A glutamate lay in the middle of this site, on a strand of the bacterial large ribosomal subunit protein bL21, with an aspartate and an arginine nearby and a small nonpolar patch to one side. The binder designed against this surface was a 125-residue nanobody.

Target sequence: MYAIIETGGKQYRVSEGDTLYIEKLPAQPDETVEIDRVLALVDGDSVKIGSPLVDGARVVLKVVRHGRGKKIIVFKYKAKKNYRRKQGHRQAFTQVTVEKIEA

Starting nanobody sequence: DVQLVESGGGLVQPGGSLRLSCAASGRTSSIYAMGWFRQAPGKEREFVVAISRFGTIADAVSLEGRFTISRDNAKNTVYLQINSLRPEDTAVYYCASSTSYRYSPYTKERDFDYWGQGTLVTVSS

A model of the two together, with the target as the first chain:
């Protein structure tokens, strides 16, 4: 069984026991976060597609750690002021394990 | 583990008021919300009101604002002020807490993972 969830403006395909890196969550390591924005549930031949969300579904994530990924050079897309200027930026992330998918 | 102890229940007359307390102990730094449910004889337990760590309050609309939650962070305690008591408010009142962060309000039994033993409120008829 897997779910499609939405958090931090991004979508993720998750199954119980998965470890993944997602947009930063506000919880601390060893705490849990409940995601109720579930777009789809797929369990073998059973498919539930949300309109836009699957009612009563939620995914429980356990926070492993927070971190920052690879440094990314970001160029500001504005008026033609100094395209040579670069800003170092590292995307913040939260590593989580998928503890439970509830329907 | 979080432990919750309710107090303040008793017998009151219709139209009266009562204040319930719920003291939390144990891993209280992990609490994201605390709230109150009640269960009248022969009925399912129902949501009354909850307050999140960030001060957001959700209450049951059917209770017409007669139930007010407040929090004392220094004591890890929440209070339920019950006003204009009616015989139908007779129930066991349960304190509950959640140690999970939620984007949605805490309003359902499954949103809470630790429960008190309950305190009885009886409104004489």
């Amino acid at each position: 069984m897997y779910a499609i969830i939405e958090t931090g403006g991004k979508q993720y395909r998750v199954s119980e026991g998965d470890t993944l890196y997602i947009e930063k969550l506000p919880a601390q390591p060893d705490e849990t976060v409940e995601i109720d924005r579930v777009l789809a549930l797929v369990d073998g031949d059973s498919v539930k597609i949300g309109s836009p969300l699957v009612d009563g579904a939620r995914v429980v994530l356990k926070v492993v750690r927070h971190g920052r990924g690879k440094k990314i050079i970001v160029f500001k897309y504005k008026a033609k002021k100094n395209y040579r200027r670069k800003q170092g930026h590292r995307q913040a992330f939260t590593q989580v394990t998928v503890e439970k998918i509830e329907a | 583990d979080v432990q919750l102890v309710e107090s303040g229940g008793g017998l009151v007359q219709p139209g009266g008021s009562l204040r319930l307390s719920c003291a939390a102990s144990g891993r209280t730094s992990s609490i994201y919300a605390m709230g109150w449910f009640r269960q009248a004889p022969g009925k399912e337990r129902e949501f009354v009101v909850a307050i999140s760590r960030f001060g957001t309050i959700a209450d049951a609309v059917s209770l017409e604002g007669r139930f007010t939650i407040s929090r004392d962070n220094a004591k890890n305690t929440v209070y339920l002020q019950i006003n204009s008591l009616r015989p139908e408010d007779t129930a066991v009142y349960y304190c509950a807490s959640s140690t999970s962060y939620r984007y949605s309000p805490y309003t359902k039994e499954r949103d809470f993972d630790y429960w008190g033993q309950g305190t009885l409120v009886t409104v004489s008829s």

All structures here were predicted, and every effect on binding was a computational judgment of the modelled interface, never a measurement. Residues are numbered sequentially along each chain, without an antibody numbering scheme.

In the starting model, the nanobody's CDR3 loop ran along the target strand from Thr32 to Asp36, which held that central glutamate, Glu34. It also reached the target's Leu25, Pro26, Gly56 and Arg58, while CDR1 met the target's Glu31. A script chose the mutations, and each trial was compared with the working design, meaning the best one up to that point.

Trial 1 combined Arg102Val and Arg110Leu in CDR3, and the modelled interaction became much weaker. Arg102 had formed a salt bridge with the target's Glu34. Arg110 had hydrogen-bonded to the backbone of the target's Gly56 and, through its own backbone, to Arg58, against which it also rested. The variant could not be placed with confidence. Both arginines had sat near the like-charged Arg58, but their polar contacts probably outweighed that repulsion. The two mutations' effects could not be separated.

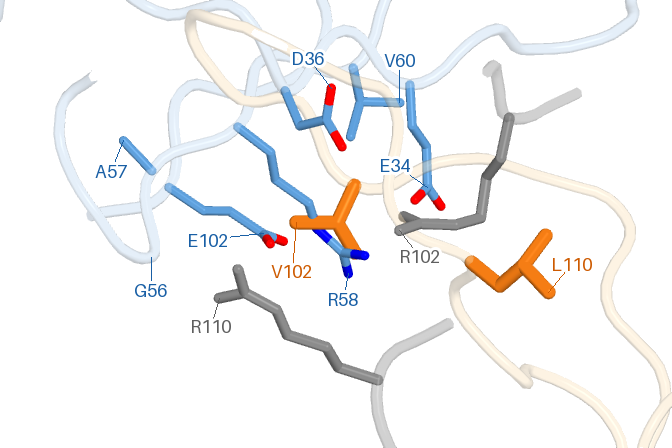
Arg102Val and Arg110Leu are overlaid on the earlier pose near the target's Glu34, Asp36, Gly56 and Arg58, with old side chains in gray, new ones in orange and target residues in blue. Here and below, any dashes link polar atoms that lie close in one sampled model; the text counts only contacts that most of the models share.

Trial 2 made Tyr32Ile in CDR1, which greatly underperformed in silico. The nanobody's tyrosine had lain against the target's Glu31 and hydrogen-bonded to it, whereas the variant had no reliable pose. Isoleucine has neither a hydroxyl nor a ring's reach, so it probably could not replace either contact.

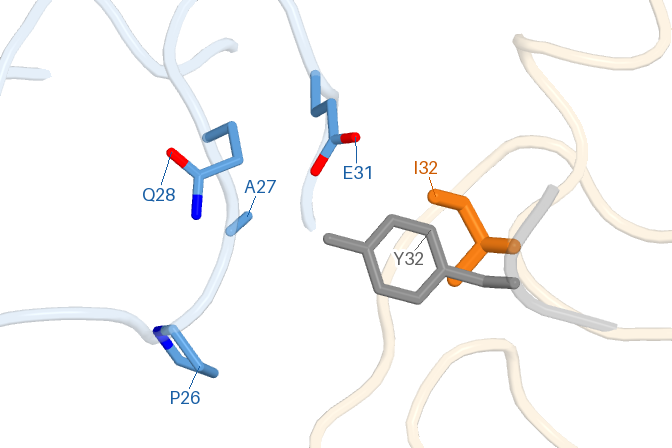
Tyr32Ile is shown with the target's Pro26, Ala27, Gln28 and Glu31.

In trial 3, Thr99His and Tyr103Val in CDR3 were predicted to destabilize the complex severely. Thr99 had only grazed the target's Thr32, while Tyr103 had leaned on its Leu25 and Ile35. No dependable pose emerged. Histidine may have crowded the loop, or the short valine may have suited its position poorly, but the pair left this unresolved.

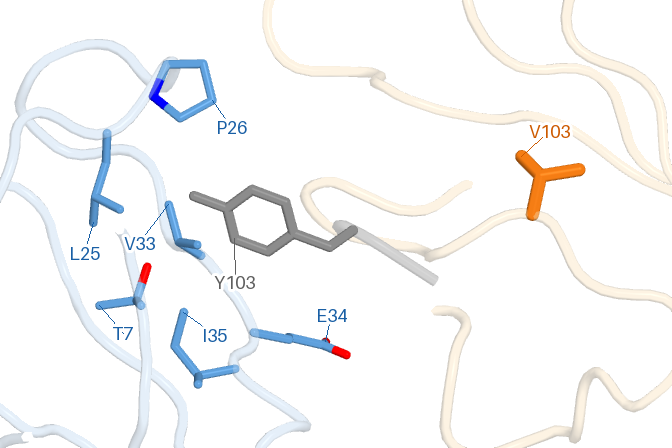
Tyr103Val is overlaid on the earlier pose beside the target's Thr7, Leu25, Pro26 and Ile35.

Trial 4 paired Ser29Ile in CDR1 with Asp111Pro in CDR3, and predicted affinity fell sharply. Ser29 had made only slight contact with the target's Glu31. Asp111 had formed a salt bridge with the target's Arg58, despite lying near the like-charged Glu34. The variant's placement was uncertain. Proline removes the charge and restricts the backbone, either of which could have hurt, though the isoleucine may also have contributed.

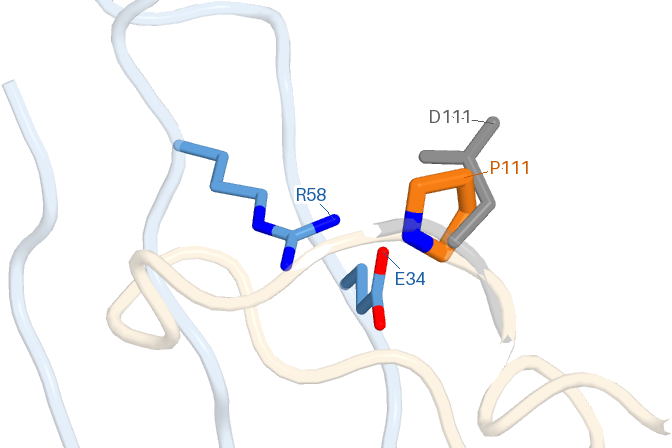
Asp111Pro is overlaid on the earlier pose near the target's Glu34 and Arg58.

Trial 5 made Tyr101Phe in CDR3, and the modelled interaction got stronger. Like the tyrosine, phenylalanine rested against the target's Pro26 and Val33, while its backbone hydrogen-bonded to the backbone of Thr32 and Glu34, as paired strands do in a sheet. The ring therefore seemed sufficient for this nonpolar patch. Elsewhere, Arg102 lost its packing against the target's Glu34, and Tyr103 lost its packing against Ile35, so the contacts did not explain the gain. Phe101 entered the working design.

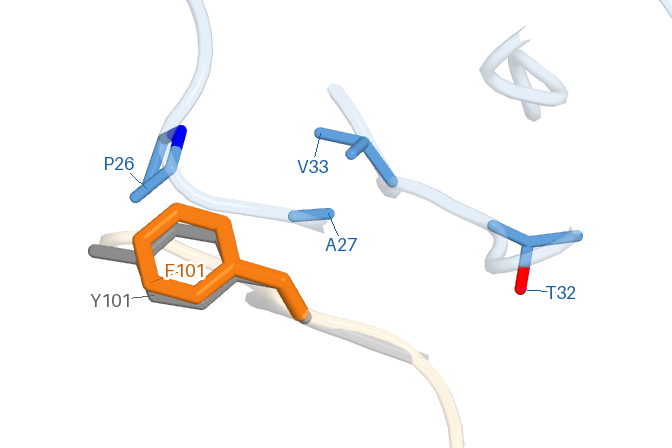
Tyr101Phe is shown with the target's Pro26, Ala27, Thr32 and Val33.

With Tyr103Ile in trial 6, predicted affinity decreased steeply. By then the tyrosine only brushed the target's Thr7, Leu25 and Pro26, yet replacing it left no trustworthy pose. Such light contacts hardly accounted for the loss. Isoleucine, like the earlier valine, branches right beside the backbone, and that shape may have fitted the loop badly.

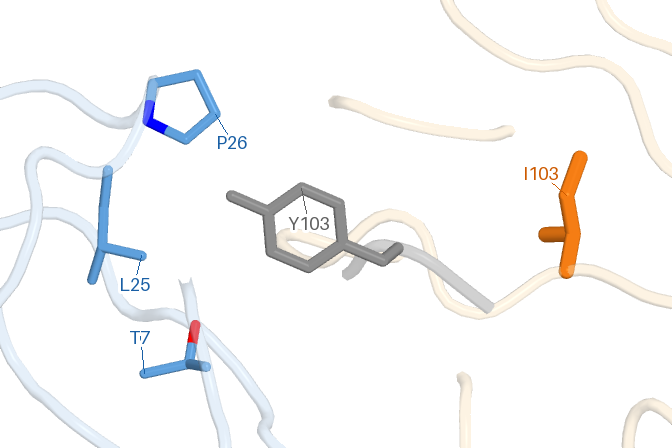
Tyr103Ile is overlaid on the earlier pose near the target's Thr7, Leu25 and Pro26.

Trial 7 introduced Phe101Thr, which underperformed the working design in silico by a wide margin. The ring had covered the target's Pro26 and Val33, and without it the nanobody was not confidently placed. Threonine could in principle make the same backbone hydrogen bonds, which suggested that strand pairing needed a large side chain to support it.

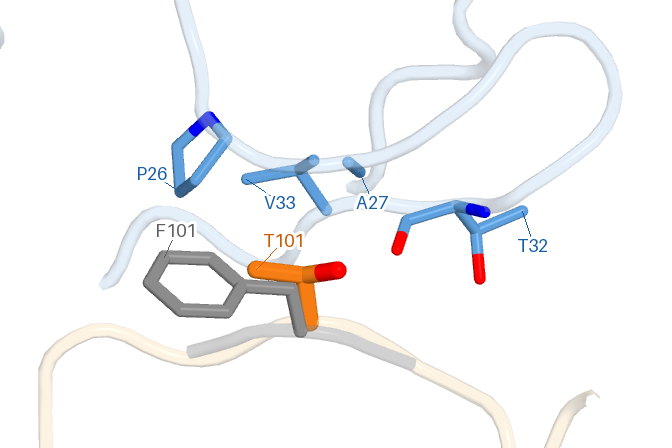
Phe101Thr is overlaid on the earlier pose with the target's Pro26, Ala27, Thr32 and Val33.

In trial 8, Asp111Leu weakened the modelled interaction greatly. Leucine removed the repulsion from the target's Glu34 but also the charge that had paired with Arg58, and no convincing pose remained. Since leucine lacks proline's backbone restriction, the result pointed to the aspartate itself being useful, perhaps as a small polar group in charged surroundings.

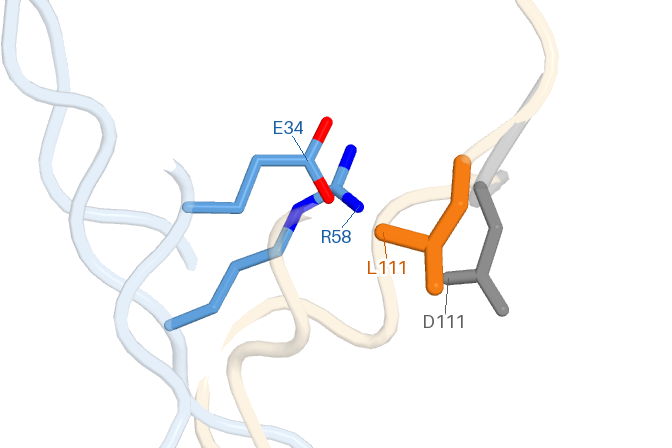
Asp111Leu is overlaid on the earlier pose near the target's Glu34 and Arg58.

Trial 9 made Tyr103Glu, which was predicted to stabilize the complex. Where tyrosine had made only glancing contacts, glutamate formed a hydrogen bond with the target's Thr7. A flexible side chain ending in an acceptor plausibly suited this spot better than a loosely seated ring or a branched hydrocarbon. Phe54 in CDR2 also came to rest against the target's Pro26. Asp111 lost its salt bridge with the target's Arg58, so that bridge alone probably did not explain the aspartate's value. The working design now carried Phe101 and Glu103.

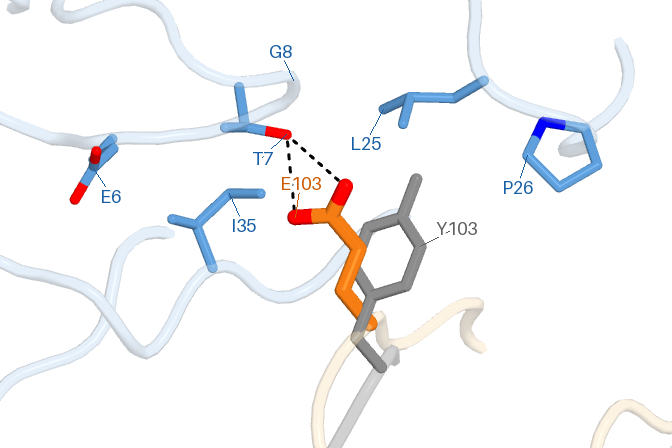
Tyr103Glu is shown among the target's Glu6, Thr7, Gly8, Leu25, Pro26 and Ile35.

Trial 10 brought Ser104Arg into CDR3, and predicted affinity decreased. Serine had hydrogen-bonded to the target's Asp36, and arginine instead lay against it and formed a salt bridge. Ser100 and Arg102 also gained contacts with the target's Glu34, and Asp111 no longer sat near that like charge. These changes looked favorable and did not explain the result. Fitting in a long, flexible side chain may have cost more than the salt bridge returned.

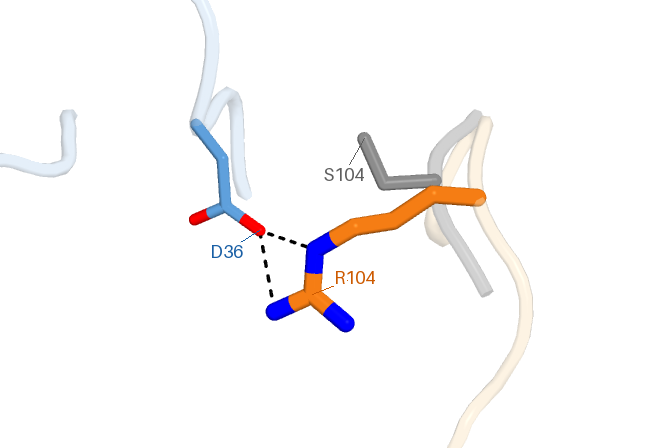
Ser104Arg is shown beside the target's Asp36.

Ser104Tyr, in trial 11, greatly underperformed in silico. The hydrogen bond to the target's Asp36 gave way to hydrogen bonding and packing with the neighboring Arg37. With two large replacements now disfavored, position 104 appeared to suit a small residue that could stay close to Asp36.

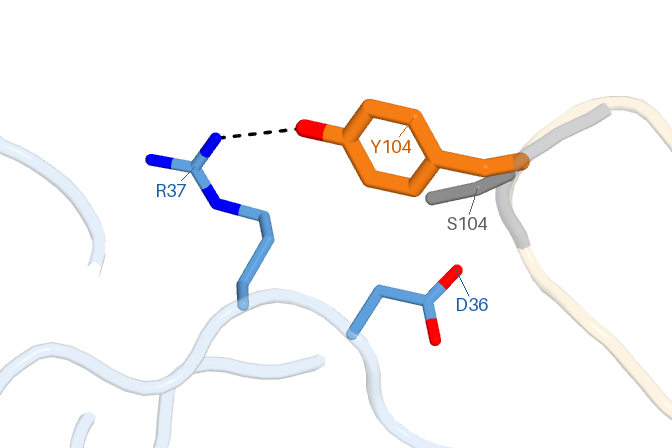
Ser104Tyr is shown with the target's Asp36 and Arg37.

In trial 12, Ser100Gly in CDR3 was predicted to destabilize the complex substantially. Serine had hydrogen-bonded to the target's Thr32 and nestled against both Thr32 and Glu34. Glycine scarcely reached either, although Arg102 regained its packing against Glu34. Removing the side chain probably left a gap and loosened the backbone right beside the strand pairing.

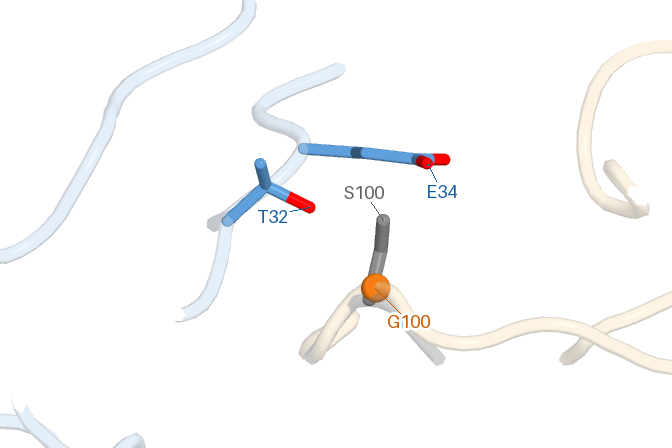
Ser100Gly is shown with the target's Thr32 and Glu34.

Trial 13 made Arg102Phe, and the modelled interaction got far weaker. In the working design, this arginine formed salt bridges with both Glu34 and Asp36 of the target. Phenylalanine offered those acids no partner, and the variant's pose was unreliable. This single mutation supported the inference from trial 1 that a positive charge was worth having here, even near the target's Arg58.

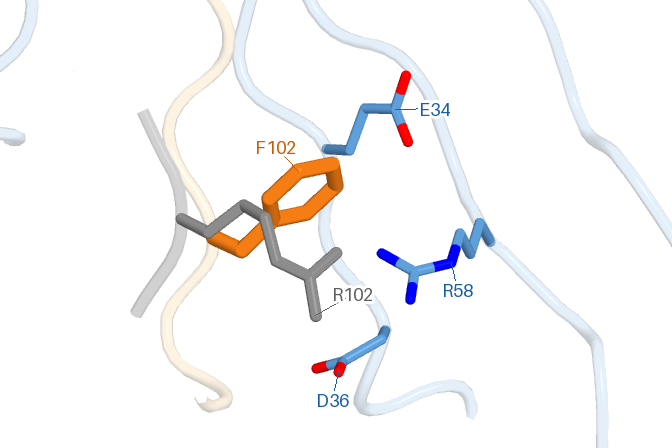
Arg102Phe is shown with the target's Glu34, Asp36 and Arg58.

Trial 14 combined Ser100Ala with Phe101Thr, and predicted affinity dropped heavily. The mutations removed the hydroxyl that had bonded to the target's Thr32 and the ring that had covered Pro26 and Val33, leaving no well-defined pose. Phe101Thr had already caused a large loss alone, so this trial said little about alanine.

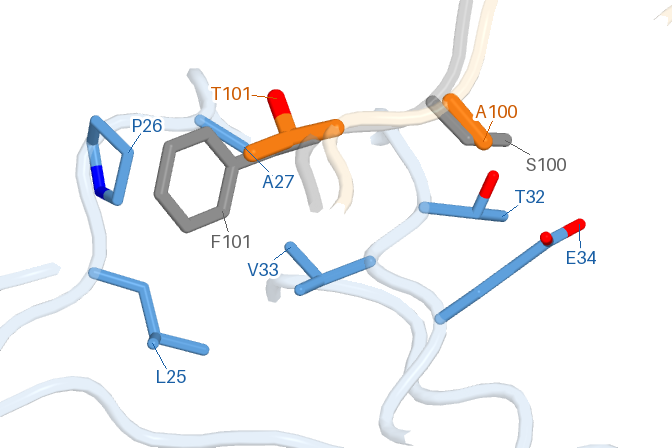
Ser100Ala and Phe101Thr are shown with the target's Leu25, Pro26, Ala27, Thr32, Val33 and Glu34.

In trial 15, Ser100Asn and Glu103Ile together fell far short of the working design in silico. Both original residues had made hydrogen bonds, to the target's Thr32 and Thr7 respectively, and the variant could not be positioned reliably. Isoleucine at 103 had fared badly in trial 6, so it was a likely contributor, while the effect of asparagine stayed unknown.

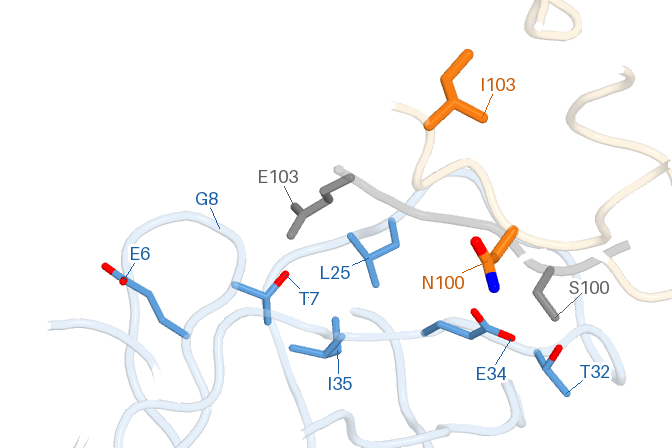
Ser100Asn and Glu103Ile are overlaid on the earlier pose near the target's Thr7, Leu25, Thr32, Glu34 and Ile35.

Trial 16 paired Ser100Ala with Phe101Tyr, and predicted affinity increased. Alanine gave up the hydrogen bond to the target's Thr32 but stayed snug against Thr32 and Glu34, suggesting that glycine had lacked bulk or stiffness more than a hydroxyl. Tyrosine kept the backbone pairing and the contacts with the target's Pro26 and Val33, and added Leu25 and Ala27. Asp111 recovered its salt bridge with the target's Arg58. Neither mutation could be credited alone, but after trial 5 the result suggested that the preferred ring depended on its neighbors. Both were kept.

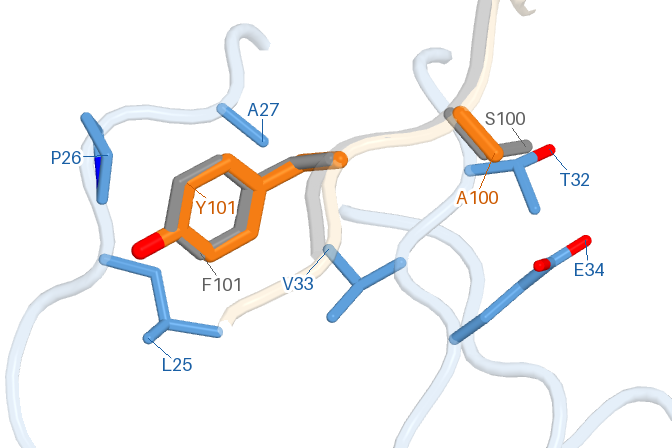
Ser100Ala and Phe101Tyr are shown with the target's Leu25, Pro26, Ala27, Thr32, Val33 and Glu34.

That variant was the best overall. It far outperformed the starting nanobody in silico and had a confidently predicted interface. Because position 101 had returned to tyrosine, it differed from the start only by Ser100Ala and Tyr103Glu.

Final nanobody sequence: DVQLVESGGGLVQPGGSLRLSCAASGRTSSIYAMGWFRQAPGKEREFVVAISRFGTIADAVSLEGRFTISRDNAKNTVYLQINSLRPEDTAVYYCASSTAYRESPYTKERDFDYWGQGTLVTVSS

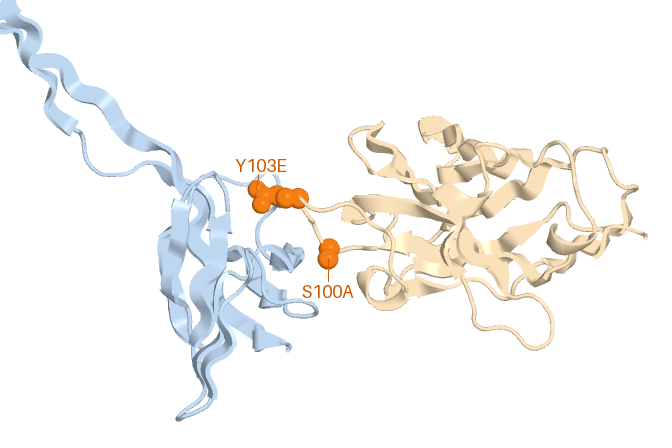
The whole final complex is shown with the target in pale blue, the nanobody in pale orange and the side chains that differ from the start as orange spheres.

Against this target, the predictions favored a CDR3 paired backbone to backbone with the target's Thr32 and Glu34, with an aromatic ring at binder position 101 covering Pro26 and Val33. Around that ring they favored a small side chain at 100, arginine at 102 for the target's Glu34 and Asp36, glutamate at 103 for its Thr7, and a small serine at 104 beside Asp36. They also supported keeping the nanobody's Tyr32 against the target's Glu31 and Asp111 near Arg58. The nanobody's Arg110 and Phe54 added contacts, though neither was tested alone. The changes to avoid, by these predictions, were glycine at 100, loss of the ring at 101, branched nonpolar residues at 32 or 103, bulky residues at 104, and nonpolar replacements for the charges at 102 and 111.